Gluconokinase, the enzyme that phosphorylates gluconate, poses a problem of mixed chemistry at this site: a binder has to satisfy the backbone hydrogen bonds of a strand edge and cover a nonpolar patch bordered by lysine and arginine. The starting minibinder, 65 residues long, pairs a strand with that edge and lays helices over the patch. All structures and binding outcomes here come from computation, not measurement.

Target sequence, possibly only part of the enzyme: MSKGKSFILMGVSSTGKTSVGTAVAQRLGIKLIDGDDLHPRANIIKMGEGHPLNDEDRAPWLERIRDAAFSLERKSEVGIIVCSALKKNTVI

Starting binder: SPNYTLFKLSDDPEENKKIMKESFDNIKSYLEKVFDSDVDYNVSITDKQLDEFLKSGISSFLLNQ

Predicted complex (target, then binder):
Amino acid sequence: MSKGKSFILMGVSSTGKTSVGTAVAQRLGIKLIDGDDLHPRANIIKMGEGHPLNDEDRAPWLERIRDAAFSLERKSEVGIIVCSALKKNTVI
Amino acid sequence: SPNYTLFKLSDDPEENKKIMKESFDNIKSYLEKVFDSDVDYNVSITDKQLDEFLKSGISSFLLNQ
């Protein structure tokens, strides 16, 4: 049975999630994955133009977040995944 | 899937400090319980340390906007 597990820290950019997640991962000797790096190219372009993402834009990104969590699980690793929440009701 | 634990932050800095402290404790407990980690965690996350982390993150956030 796999011992790997992801701990997802979700919040808007102003919460300090990346800085705290990095410090926690460093202190505990586990991986940090920046989930915002997992956006498809189209999302990166759209956000760079100052446009908000909709639910259809987020769906493939959230799938990549789940894939990262699965990878940690299969490798029997523990990691923190930080990602930006755009709505309080976002579901992974 | 039960393969992850989710910590949702809000726009309330004091609530977020509590959640971040909880995330540290939860992860530490998992490492100790499941991986039989013998790593000596000589540091606990105090409110002062959390304030320092948040100051660092705020600065990094401003630079990366």
């Amino acid at each position: 049975m796999s011992k790997g597990k992801s701990f997802i820290l979700m919040g808007v950019s102003s919460t300090g999630k990346t800085s705290v997640g990095t410090a926690v991962a460093q202190r505990l000797g586990i991986k940090l994955i920046d989930g915002d790096d997992l956006h498809p190219r189209a999302n990166i372009i759209k956000m760079g133009e100052g446009h908000p993402l909709n639910d259809e834009d987020r769906a493939p990104w959230l799938e990549r977040i789940r894939d990262a969590a699965f990878s940690l699980e299969r490798k029997s690793e523990v990691g923190i995944i930080v990602c930006s929440a755009l709505k309080k009701n976002t579901v992974i | 899937s039960p393969n992850y634990t989710l910590f949702k932050l809000s726009d309330d800095p004091e609530e977020n400090k509590k959640i971040m402290k909880e995330s540290f404790d939860n992860i530490k407990s998992y490492l100790e319980k499941v991986f039989d980690s013998d790593v000596d965690y000589n540091v606990s996350i105090t409110d002062k340390q959390l304030d320092e982390f948040l100051k660092s993150g705020i600065s990094s956030f401003l630079l990366n906007q």

Each variant is built on, and compared with, the best design so far. Mutations are always in the binder, and residues belong to the binder unless labelled as the target's.

N3A/I27N/F61Y changes a loop residue whose backbone bonds to target S6, a first-helix residue lying against target F7, L28 and I80, and a third-helix ring touching target S13 and S14. With these changes, binding would probably be severely compromised. No reliable bound arrangement emerges. Burying a polar amide at 27 is a plausible cause, though the three mutations are not separated.

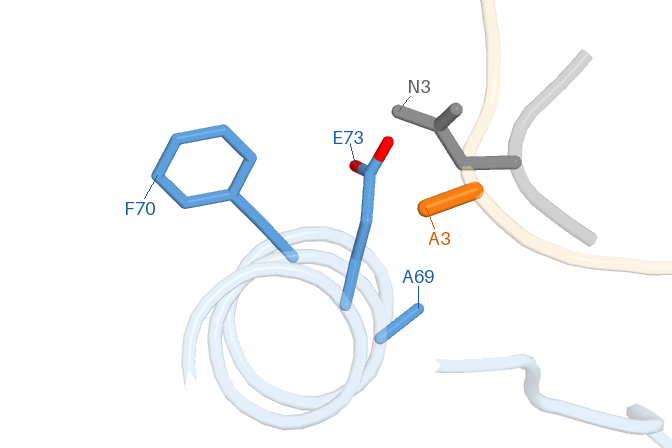
N3A near target A69, F70 and E73, with the old side chain gray, the new one orange and target residues blue. The close-ups each come from a single predicted structure, whose polar contacts are dashed; the description keeps to bonds found in a majority of the models.

F7K replaces a strand residue whose ring meets target F7 and whose backbone pairs with target I8 and M10. Under this mutation, predicted affinity goes down sharply. The complex cannot be modelled with confidence. Lysine could make the same backbone bonds, so the likely trouble is a charge in place of a ring in nonpolar surroundings.

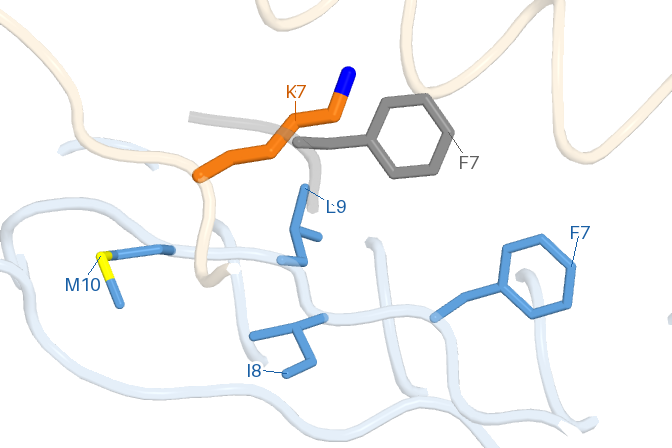
F7K, laid onto the earlier design's pose, with target F7, I8, L9 and M10.

S23L alters a first-helix serine that has no lasting contact with the target. With leucine in place, the binder is predicted to outbind the best design so far. L23 rests against target L9 and V24, and I27 additionally reaches target I30. Leucine probably fills nonpolar space that serine leaves open. S23L is carried forward.

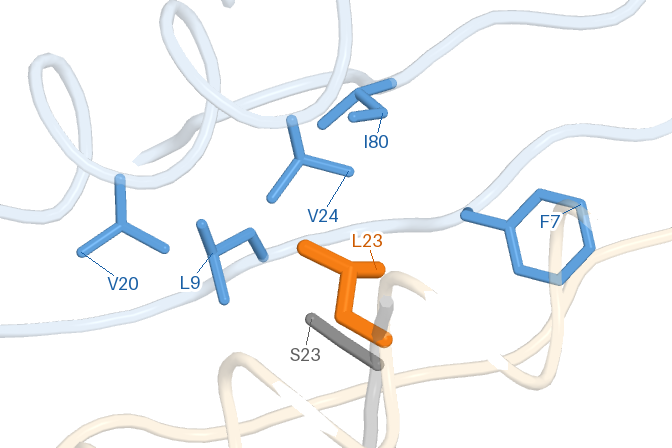
S23L among target F7, L9, V20, V24 and I80.

L31K changes a residue further along that helix, which touches target I30 and V78. Following this mutation, the modelled complex is about equally stable. K31 still contacts target I30 and bonds to the backbone of target L28. Lysine's long nonpolar stem and the new bond may offset the lost leucine. The mutation is not kept.

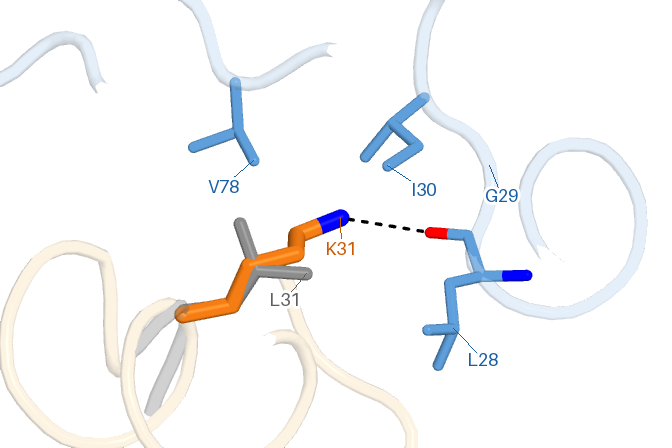
L31K with target L28, G29, I30 and V78.

L23M/Y30D/F35N changes the leucine on target L9 and V24, a tyrosine that bonds to target K3's backbone and covers target K5, F7 and V78, and a loop phenylalanine on target K3 and V78. This variant is predicted to underperform the best design so far. M23 keeps leucine's contacts, D30 forms a salt bridge with target K5 but loses target K3 and V78, and N35 disengages. The ion pair apparently cannot repay the lost aromatic surface.

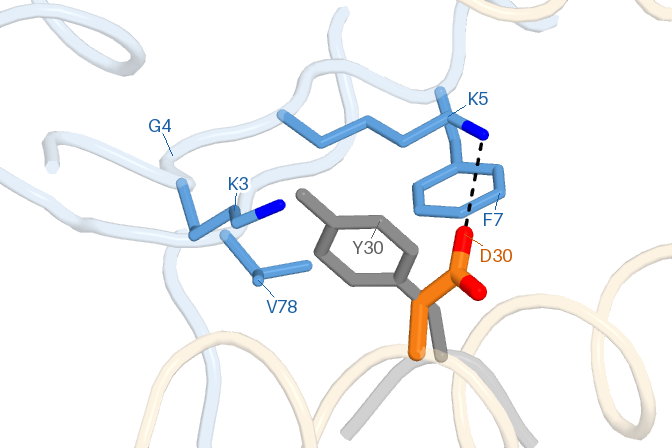
Y30D with target K3, G4, K5, F7 and V78.

V34I enlarges a residue at the end of the first helix that touches target K3. With it introduced, computed affinity holds steady. I34 touches the same lysine, so the extra carbon seems to find nothing new to cover. Valine stays.

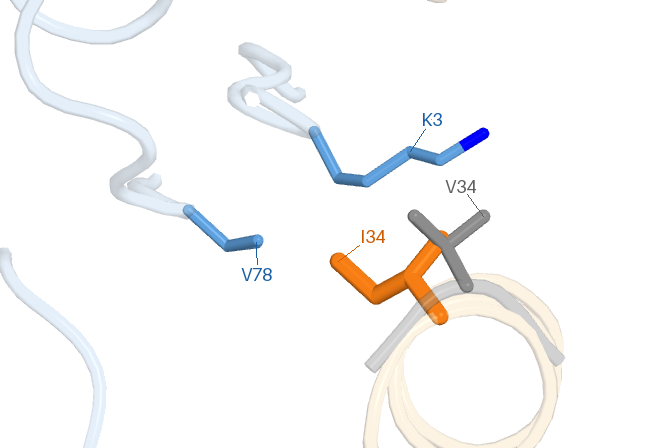
V34I beside target K3 and V78.

K8R/Y30R/L31F changes a strand lysine that touches target M10 and bonds to target K88's backbone, the tyrosine over target K5, F7 and V78, and the leucine on target I30 and V78. Binding would probably be badly compromised. No trustworthy complex results. Arginine at 30 could be repelled by target K3 and K5, or phenylalanine could crowd position 31, but neither is tested alone.

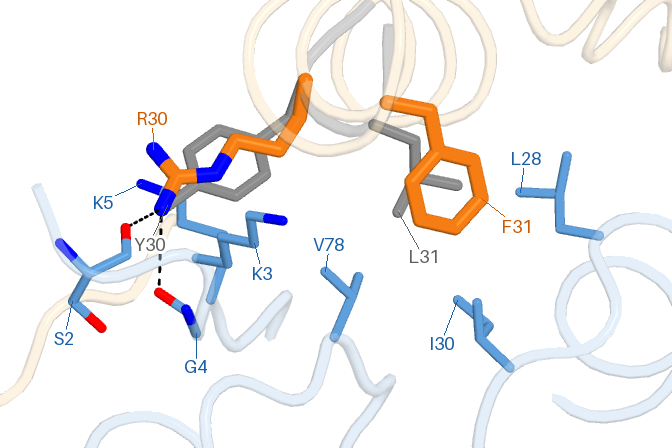
Y30R and L31F with target K3, K5, L28, I30 and V78.

L23V/I27T/F35T shrinks the residues on target L9 and V24, on target F7, L28, I30 and I80, and on target K3 and V78, respectively. Under these mutations, predicted affinity is about unchanged. V23 keeps both partners, T27 retains target F7 and L28, and T35 lets go, while L31 picks up target L28. The ring at 35 thus looks dispensable, which points toward Y30D in the earlier L23M/Y30D/F35N result. These mutations are set aside.

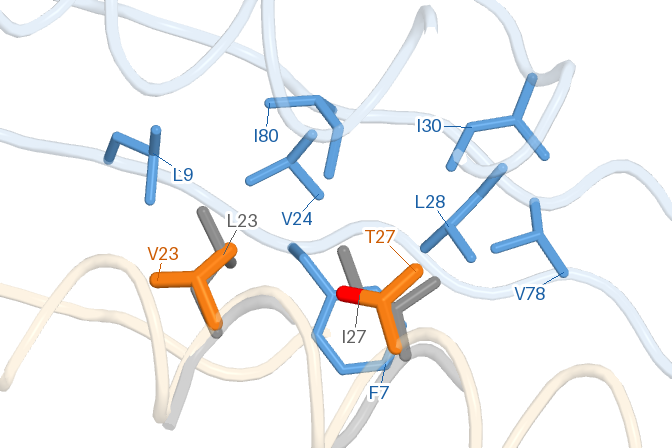
I27T and L23V with target F7, L9, V24, L28 and I80.

L6T/K8A/L31T changes a strand leucine on target I8 and M10, the lysine at target M10 and K88, and the leucine on target I30 and V78. With these in place, the binder is expected to outbind the best design so far. T6 and A8 keep the strand's nonpolar contacts, the bond to target K88 goes, and T31 only grazes target V78. F24 gains target R27, and Y41 engages target L28. Threonine's preference for strands, or a resettling around smaller side chains, may help. All three are carried forward.

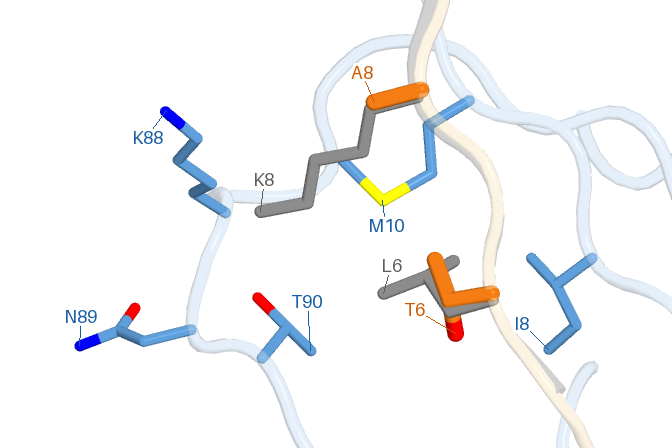
L6T and K8A with target I8, M10 and K88.

T5I/L54F/I58L changes a strand threonine that bonds to target K5 and touches target F7, a second-helix leucine now without stable contact, and a loop isoleucine on target T22 and A23. Following these mutations, the modelled complex is more stable. I5 preserves the backbone pairing and lies against target K5 and F7, F54 brushes target V20, and L58 adds target S19. Added nonpolar coverage may outweigh the lost hydrogen bond, though no single mutation can be credited. All three are retained.

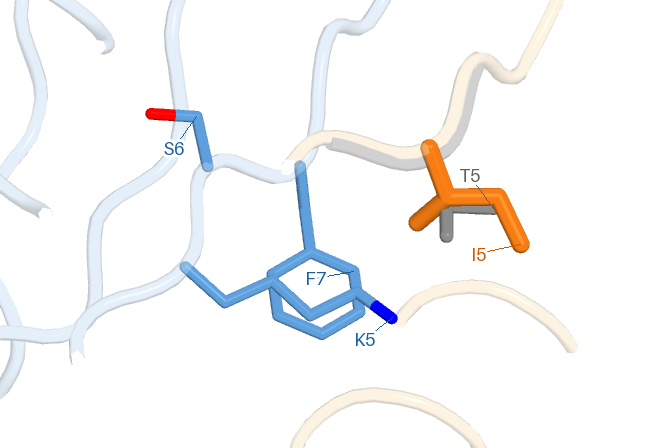
T5I with target K5, S6 and F7.

P2L/F7W/V43K changes a proline resting on target R66, A69 and F70, the phenylalanine paired with target I8 and M10, and a loop valine on target R27. The variant is computed to underperform the best design so far. W7 touches target F7 and K43 shifts to target L28, but L2 only skims target R66, and N3 loses its bonds to target G4 and S6. Loosening of the binder's N-terminus is a likely cost.

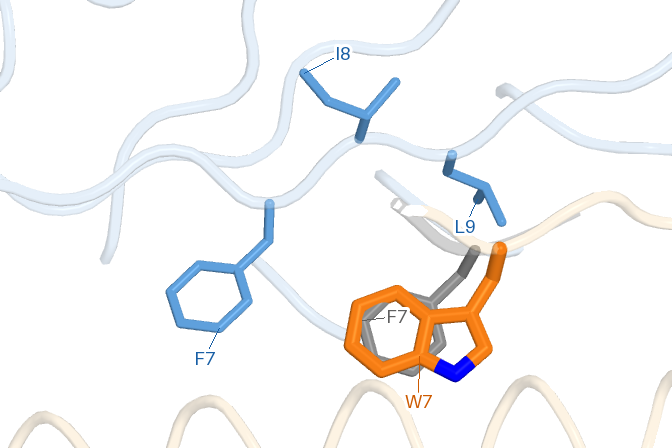
F7W with target F7, I8 and L9.

T6L/N26F/T31K changes three residues in light contact: T6 with target I8 and M10, N26 with target F7, and T31 with target V78. With these introduced, predicted affinity falls steeply. No dependable binding mode is found. Earlier designs accommodate L6 and K31, so crowding by phenylalanine at 26 is the main suspect, although the background has changed.

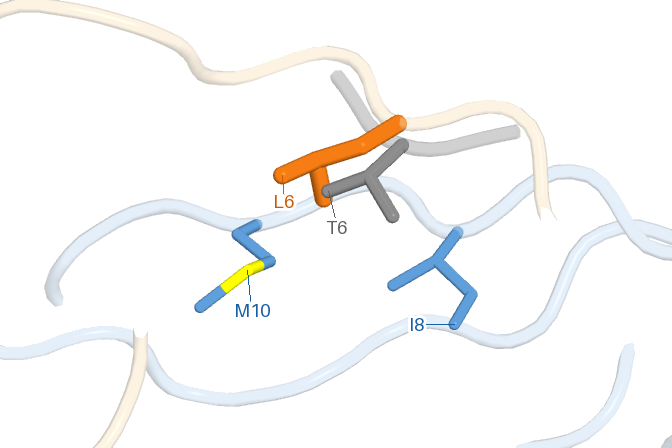
T6L beside target I8 and M10.

F7W/F35H/F53K changes the strand phenylalanine paired with target I8 and M10, the ring on target K3 and V78, and a second-helix ring covering target S19, V20 and A23. Binding would probably be heavily compromised. W7 keeps the backbone bonds, H35 disengages and K53 loses target S19, while L9 and M20 slip off target V20 and V24, respectively. A charge on this nonpolar helix face may be costly, but these modest shifts do not fully explain so large a drop.

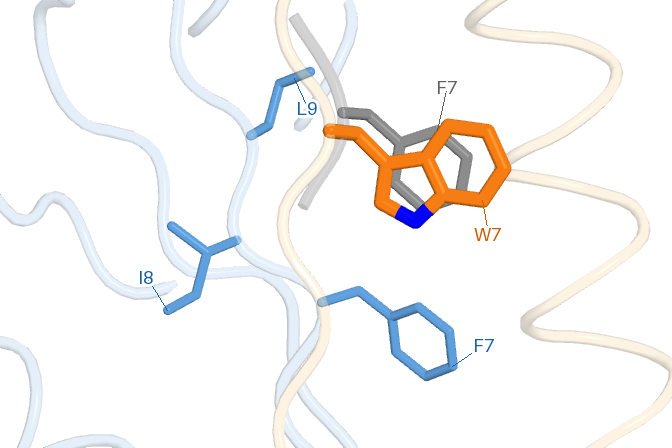
F7W alongside target F7, I8 and L9.

L23Y/Y41E/F53D changes the leucine now touching target F7, L9 and V24, a loop tyrosine on target L28, and the ring over target S19, V20 and A23. Under these mutations, expected affinity goes down. Y23 adds target I80 and a bond to target F7's backbone, but E41 loses contact and D53 keeps only target V20. Two carboxylates probably cover nonpolar surface poorly, and Y23 may displace its neighbours, since L9 and M20 again lose contacts.

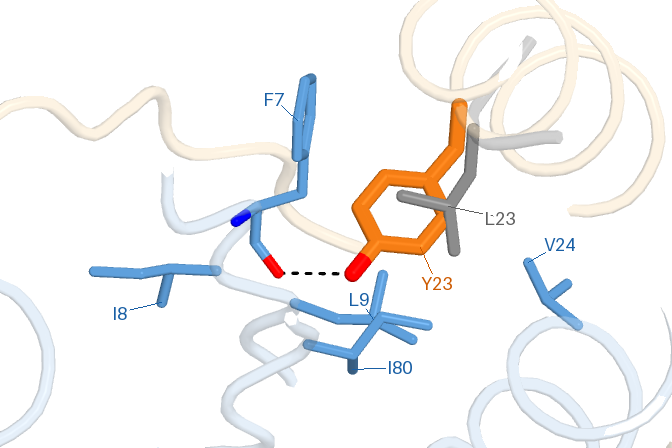
L23Y with target F7, I8, L9, V24 and I80.

L23F/F24Y/L58F changes that same leucine, the adjacent ring on target V24, R27 and L28, and the loop leucine on target S19, T22 and A23. With these in place, the binder is predicted to fall short of the best design so far. F23 adds target V20 and I80, Y24 keeps its partners, and F58 moves to target T15 and G16. Meanwhile L9, M20 and I27 each lose a partner, suggesting that a ring at 23 gains contacts at its neighbours' expense.

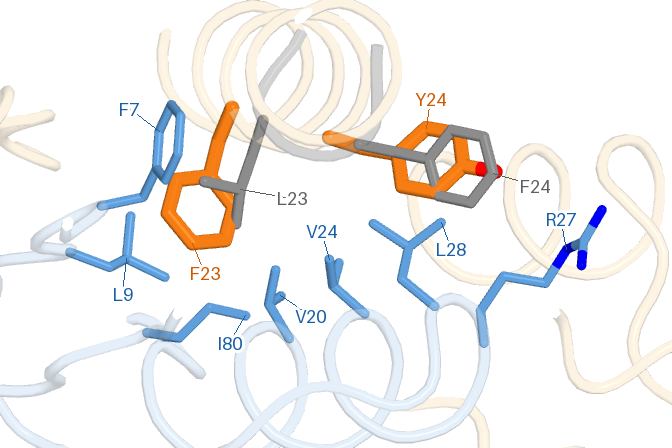
L23F and F24Y with target F7, L9, V20, V24, R27, L28 and I80.

N26S/E32L/D36P changes an asparagine that grazes target F7 and two acidic residues, in the first helix and the following loop, with no persistent target contact. Following these mutations, the modelled complex is more stable. S26 settles against target F7, while L32 and P36 remain outside the interface. A smaller residue at 26 may fit more closely, and proline may stiffen the loop, but the contacts do not settle which matters. All three are kept.

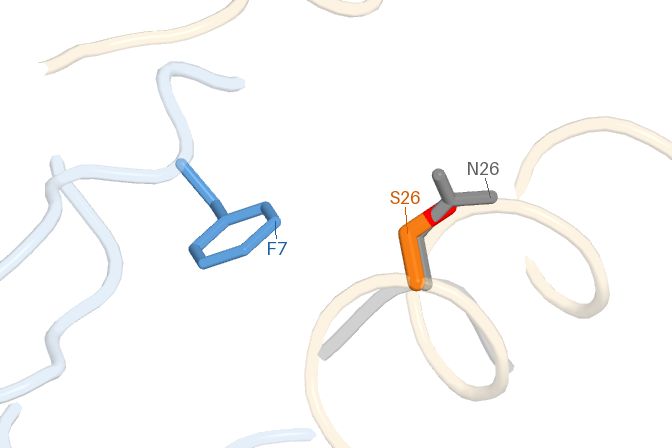
N26S beside target F7.

This variant is the best overall, with a confidently modelled interface and predicted binding far better than the starting design's.

Final binder: SPNYITFALSDDPEENKKIMKELFDSIKSYTLKVFPSDVDYNVSITDKQLDEFFKSGLSSFLLNQ

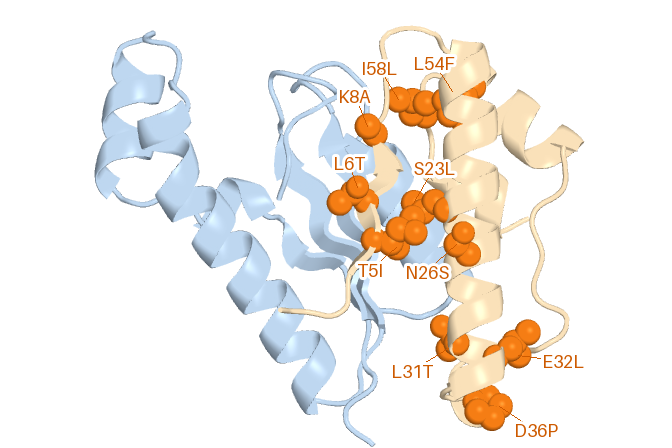
The final complex, with the target pale blue, the binder pale orange and side chains that differ from the start as orange spheres.

The predictions favor a binder whose residues 3 to 9 pair through their backbone with target S6, I8 and M10, with phenylalanine at 7 rather than lysine. Less certainly, they favor proline at 2, isoleucine at 5 and compact side chains at 6 and 8.

Over target F7, L9, V24, L28 and I80, they favor a first helix with a medium aliphatic residue at 23, the one gain isolated by a single mutation, along with phenylalanine at 24, a small residue at 26 and a branched one at 27. Tyrosine at 30 suits target K5, F7 and V78, and phenylalanine at 53 suits target V20 and A23. Positions 31, 34 and 35 allow some latitude.

Variants with charges at 30 or 53, asparagine at 27, tryptophan at 7, or rings at 23 or 26 all have weaker predicted binding, though each carries other mutations too. On balance, the predictions favor well-fitted nonpolar packing over extra bulk or a new salt bridge.